Variants of a minibinder against a bacteriocin immunity protein

The target was a bacteriocin immunity protein: MAEDEERIIRNKIEEIVNHDEKVNNNPELMEIFRIAYGRRDAGKPIQEVALALDKALAGYISSHNNNVPESILDLHQEVQNLSGI

The starting binder was: SKELDEKINELINVLGAYIALLMGPSEEGDELQEYIKRLAKAKTKKEKLKILKELRELFRKFSKGYTSEEDKIDKKSIEEVFDKLKKLIEKRNN

Every structure and binding outcome described here was computed, and none was measured.

Variant 1. Tyr18Ile was set against the starting design, and its predicted binding was inferior. Tyr18, on the binder's first helix, had rested against target Glu31 and Ile35. With isoleucine, the binder could not be placed reliably, which suggested that the broad aromatic ring mattered. The start remained the working design.

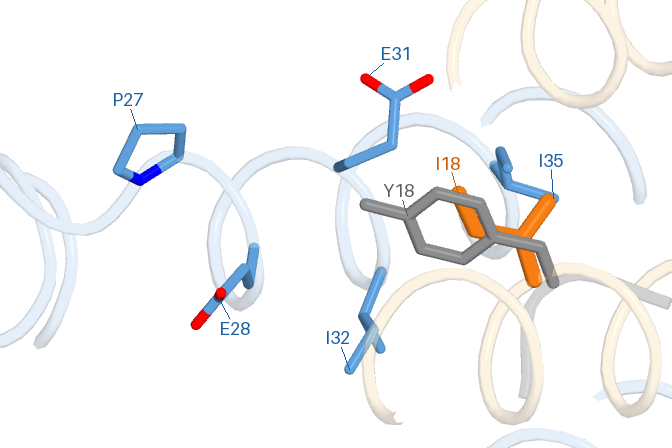
Tyr18Ile, with the old side chain in gray, the new one in orange, and target residues including Glu31, Ile32 and Ile35 in blue. The close-ups each come from a single predicted structure, whose polar contacts are dashed; the text goes by what most predictions agree on, which may be fewer bonds.

Variant 2. If I had to sum up the prediction for Asp71Glu, it would be far better. On the binder's fourth helix, aspartate already formed a salt bridge with target Arg39. Glutamate kept that bridge and also lay against the arginine, probably thanks to its extra methylene. Elsewhere, binder Asp74 lost its own bridge to Arg39, while the backbone of binder Gly24 gained a hydrogen bond to target Lys44. The edit was carried forward.

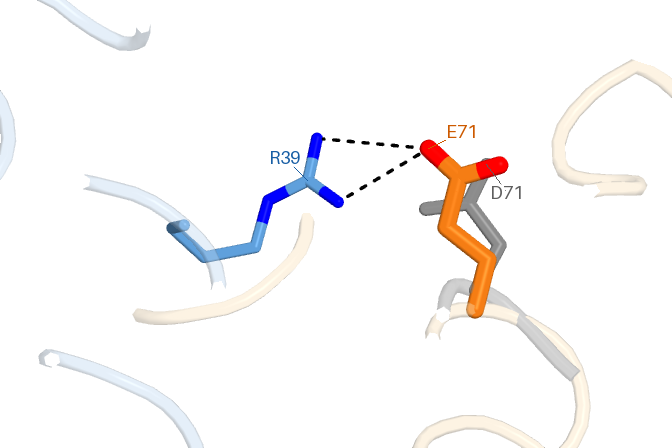
Asp71Glu beside target Arg39.

Variant 3. The call for Ile73Arg was that predicted binding went sharply up. Isoleucine, on the fourth helix, had only grazed target Arg34, whereas arginine settled against it despite their shared positive charge. Binder Glu70 traded its contact with target Gly38 for a salt bridge to Arg34, and binder Ala17 and Ser77 gained packing against target Ile32 and Glu31, respectively. That closer fit may have outweighed the repulsion. Arg73 joined the working design.

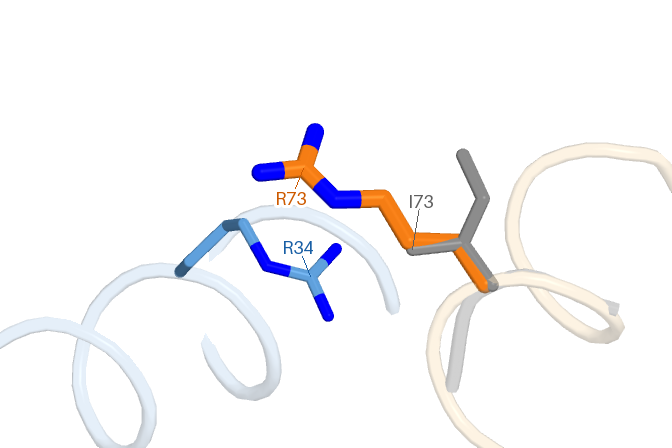
Ile73Arg beside target Arg34.

Variant 4. Glu70Phe made the design bind far worse in the prediction. It removed the charge that had paired this fourth-helix position with target Arg34, and no dependable bound arrangement emerged. Either the lost bridge or the bulky ring could have been responsible. Glu70 stayed.

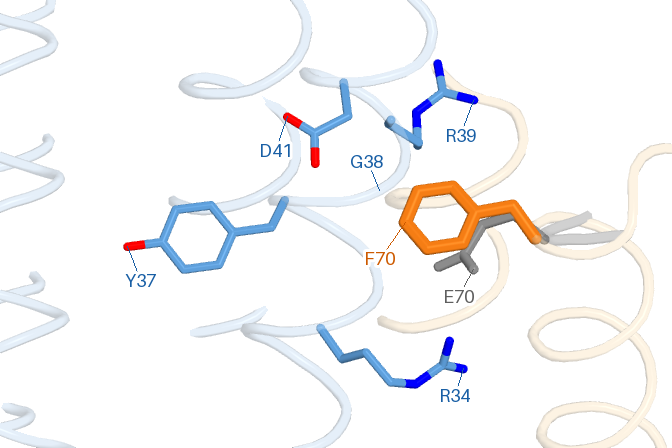
Glu70Phe with target Arg34, Tyr37, Gly38, Arg39 and Asp41.

Variant 5. Our calculations indicated that Leu11Lys favored complex formation. Leucine, on the first helix, had scarcely reached target Glu28; lysine formed a salt bridge with it, a plausible source of the gain. The binder's backbone also gained a hydrogen bond from Leu22 to target Arg39 and lost one from Leu21 to target Lys44. Lys11 was kept.

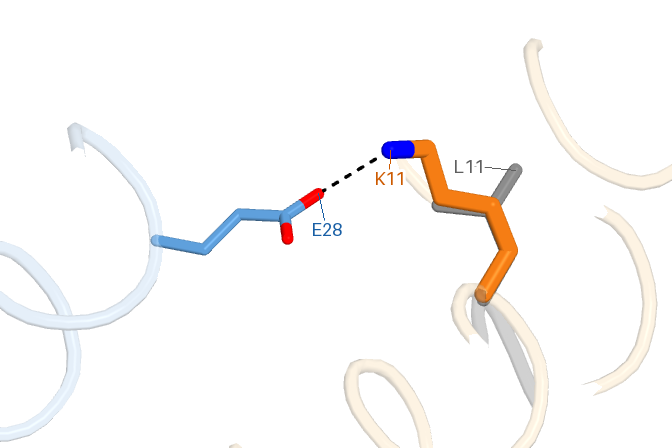
Leu11Lys beside target Glu28.

Variant 6. The Glu70Ala variant's modelled grip was about as tight as before. In the working design, binder Glu70 now lay against target Gly38 again, without the bridge to Arg34. Alanine made no lasting contact, so the glutamate seemed dispensable, and bulk became the likelier explanation for the phenylalanine result. The edit was not adopted.

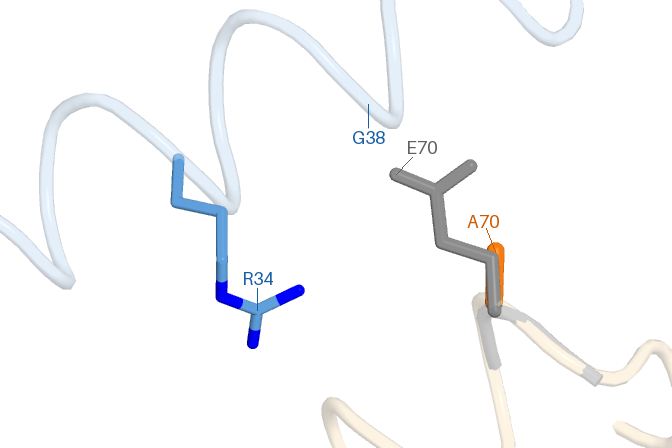
Glu70Ala with target Arg34 and Gly38.

Variant 7. Tyr18Val was compared with the working design, and its predicted binding was far inferior. The binder's tyrosine by now covered target Glu31, Ile32 and Ile35. Valine, though hydrophobic, was presumably too short to span that patch, and the binder's placement became uncertain. Tyr18 stayed.

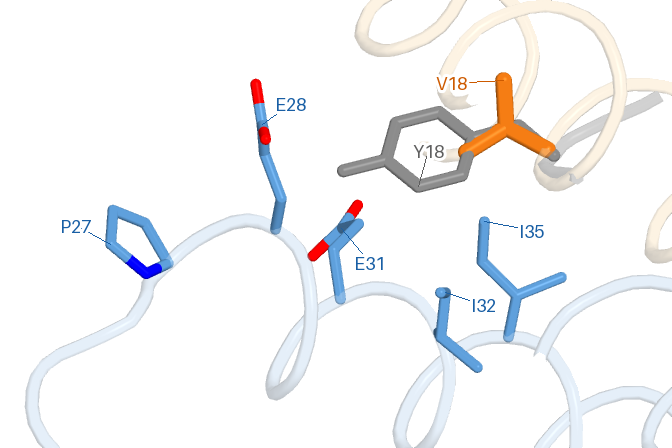
Tyr18Val laid onto the earlier design's pose, near target Glu31, Ile32 and Ile35.

Variant 8. In brief, the prediction for Tyr18His was much worse. Histidine offered a ring where tyrosine had met target Glu31, Ile32 and Ile35, yet it gave no trustworthy complex. A smaller, more polar ring was apparently a poor partner for the isoleucines. The edit was dropped.

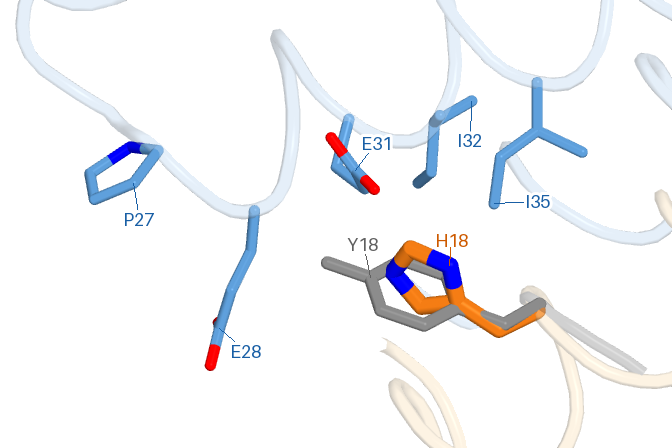
Tyr18His laid onto the earlier design's pose, near target Glu31, Ile32 and Ile35.

Variant 9. For Ala17Trp, computed binding went steeply down. The first-helix alanine had nestled against target Ile32 and Ala56. Tryptophan kept Ala56 and reached target Gly59 and Tyr60, but left Ile32. Binder Asn13 lost target Gly59 and Ser63, while binder Glu10 left target His64 and approached the similarly charged Glu28. The large ring probably displaced the helix, and a new hydrogen bond from binder Glu70 to the target's Gly38 backbone did not compensate. Ala17 stayed.

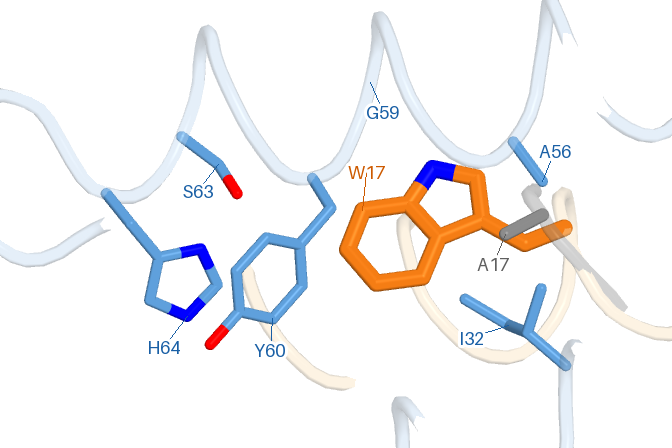
Ala17Trp with target residues including Ile32, Ala56, Gly59 and Tyr60.

Variant 10. Tyr18Ile, now made on the current working design, was predicted to make it bind far worse. Tyrosine's contacts with target Glu31, Ile32 and Ile35 again gave way to an unresolved complex. The edits adopted since the start had evidently not relieved the dependence on this ring, which was retained.

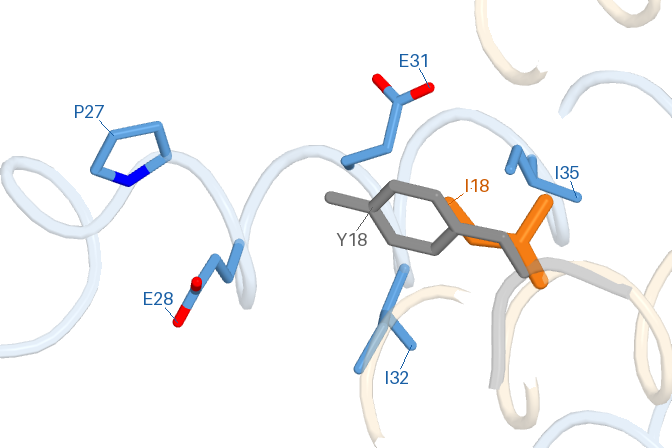
Tyr18Ile with target Pro27, Glu28, Glu31, Ile32 and Ile35.

Variant 11. The calculations indicated that Lys11Arg disfavored complex formation. Arginine preserved the salt bridge to target Glu28, but the backbone hydrogen bond from binder Leu22 to target Arg39 disappeared. The local contacts did not explain the preference for lysine, which stayed.

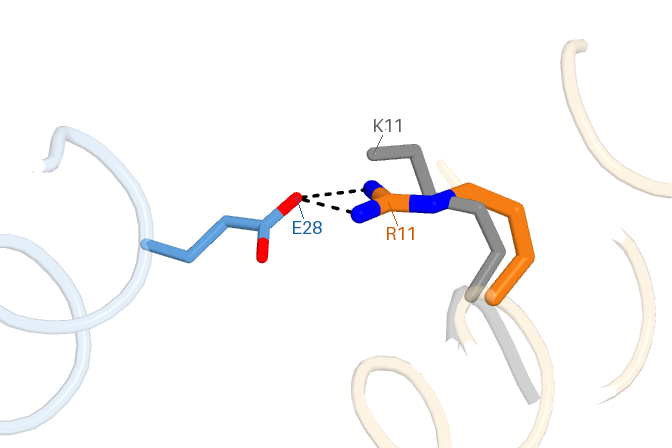
Lys11Arg beside target Glu28.

Variant 12. With Glu70Ser, the expected grip was neither noticeably tighter nor looser. Serine only brushed target Gly38, where glutamate had rested against it. As with alanine, a small side chain seemed sufficient here. The working design was unchanged.

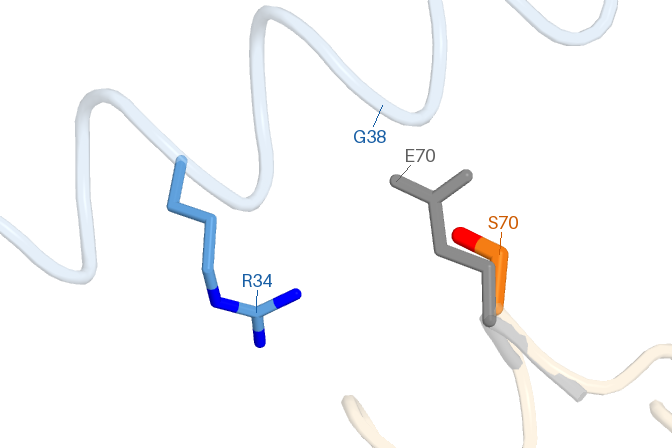
Glu70Ser with target Arg34 and Gly38.

Variant 13. Set against the working design, Asn13Arg was far inferior in predicted binding. Asparagine, on the first helix, had fitted against target Gly59 and Ser63; arginine held only Ser63. The backbones of binder Leu22 and Gly24 lost their hydrogen bonds to target Arg39 and Lys44, and binder Glu10 neared target Glu28, although binder Pro25 picked up target Leu51. The long side chain may have shifted how the binder sat. Asn13 stayed.

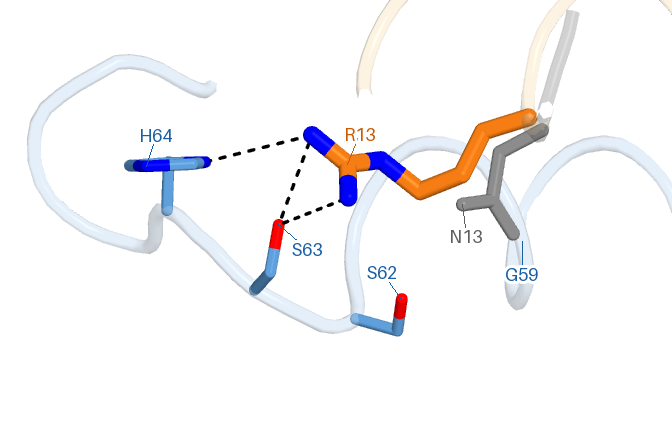
Asn13Arg with target Gly59, Ser62, Ser63 and His64.

Variant 14. In a word, the prediction for Asn9His was neutral. Histidine turned a glancing first-helix contact with target Ser63 into a fuller one, perhaps too peripheral to matter. It was not carried forward.

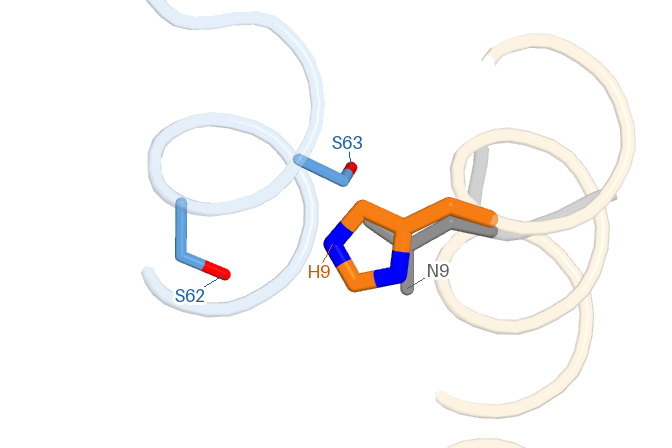
Asn9His with target Ser62 and Ser63.

Variant 15. The call for Leu21Phe was a steep fall in predicted binding. This first-helix leucine had sat in a hydrophobic pocket formed by target Ile32, Ile35, Ala36, Ala52, Leu53 and Ala56. Phenylalanine yielded no convincing bound structure, probably because its larger, rigid ring did not fit. Leu21 stayed.

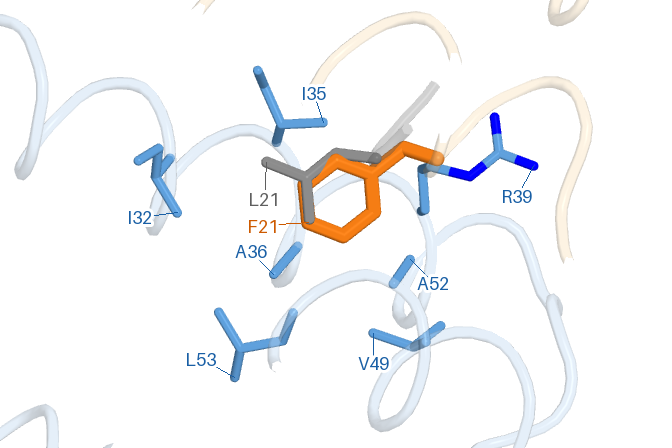
Leu21Phe among target residues including Ile32, Ile35, Ala36, Ala52 and Leu53.

Variant 16. Glu6Thr left the design binding much as before, by our calculations. Glutamate, early in the first helix, had only skimmed target Asn65, and threonine found no consistent partner, so there was apparently little to lose. The edit was set aside.

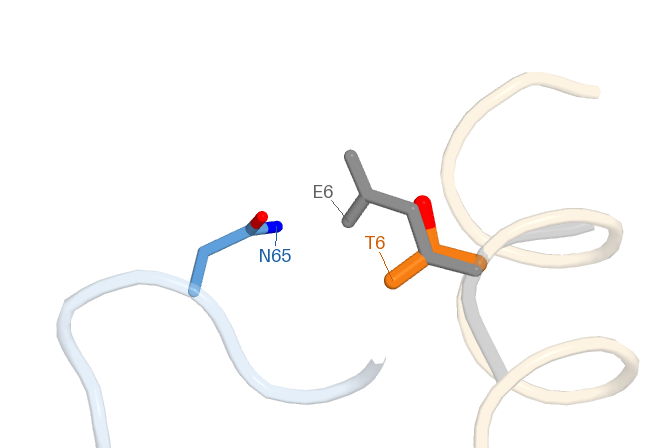
Glu6Thr beside target Asn65.

Variant 17. The Ser77Arg variant's predicted grip was much looser. Serine, on the fourth helix, had both touched target Glu31 and hydrogen-bonded to it. Arginine remained in contact but lost the hydrogen bond and formed no salt bridge, despite the opposite charges. Binder Asn13 and Ala17 also parted from target Gly59 and Ile32, suggesting that arginine was too long for the gap. Ser77 stayed.

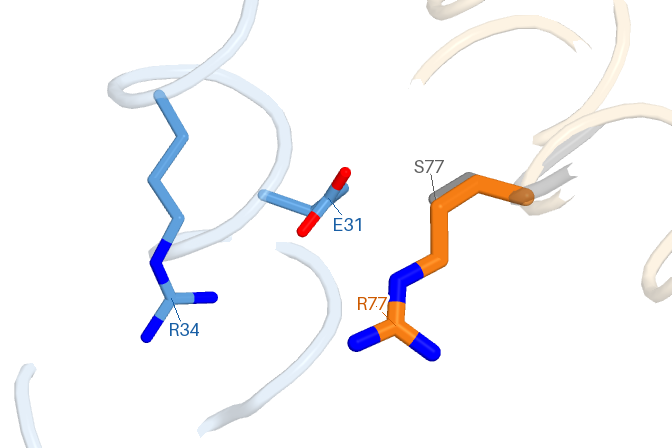
Ser77Arg with target Glu31 and Arg34.

Variant 18. Gly24Asp left the modelled grip about the same. This binder loop position kept its backbone hydrogen bond to target Lys44 and added a salt bridge to target Lys55. Binder Leu21 regained its backbone bond to Lys44, while Leu22 lost its bond to target Arg39. The gains and losses may have cancelled, and the edit was not adopted.

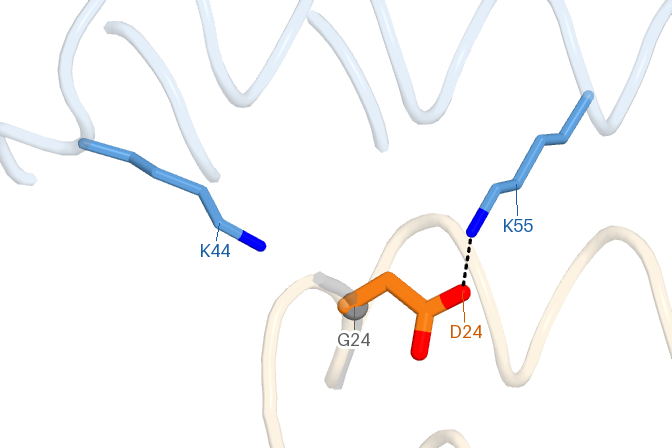
Gly24Asp with target Lys44 and Lys55.

The best design overall was variant 5, carrying Leu11Lys+Asp71Glu+Ile73Arg. It was predicted to bind far better than the start, with a confidently modelled interface. Its sequence was: SKELDEKINEKINVLGAYIALLMGPSEEGDELQEYIKRLAKAKTKKEKLKILKELRELFRKFSKGYTSEEEKRDKKSIEEVFDKLKKLIEKRNN

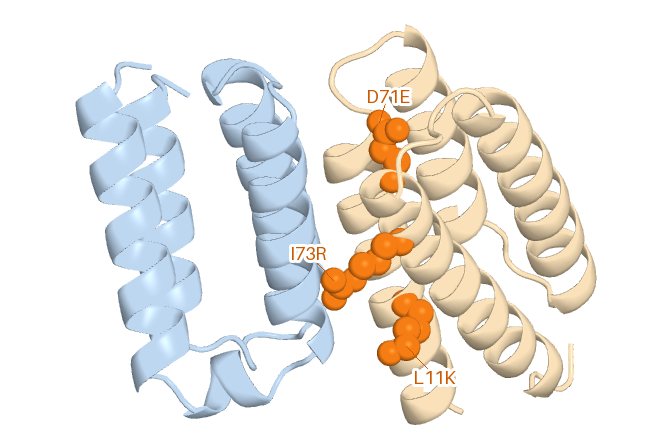
The final complex, with the target in pale blue, the binder in pale orange, and side chains that differ from the start as orange spheres.

So what did this target want from a binder? The predictions favored a closely fitted hydrophobic center on the binder's first helix: Leu21 in the pocket between target helices, Tyr18 across target Glu31, Ile32 and Ile35, and a small Ala17 against target Ile32 and Ala56. Alongside them, a compact Asn13 suited target Gly59 and Ser63.

Around that center, they favored polar side chains of a particular reach: lysine at binder position 11 for target Glu28, glutamate at 71 for target Arg39, and serine at 77 for target Glu31. Arginine at 73 was favored even beside target Arg34, perhaps because binder Asp74 offset the charge. Binder positions 6, 9 and 24 tolerated the edits tried, and position 70 accepted small residues, all without clear gain.

The predictions argued against replacing Tyr18 with smaller side chains, swapping Lys11 for arginine, or adding bulk at binder positions 13, 17, 21, 70 and 77. They favored matching charge or hydrophobicity only where the side chain also seemed to fit the space.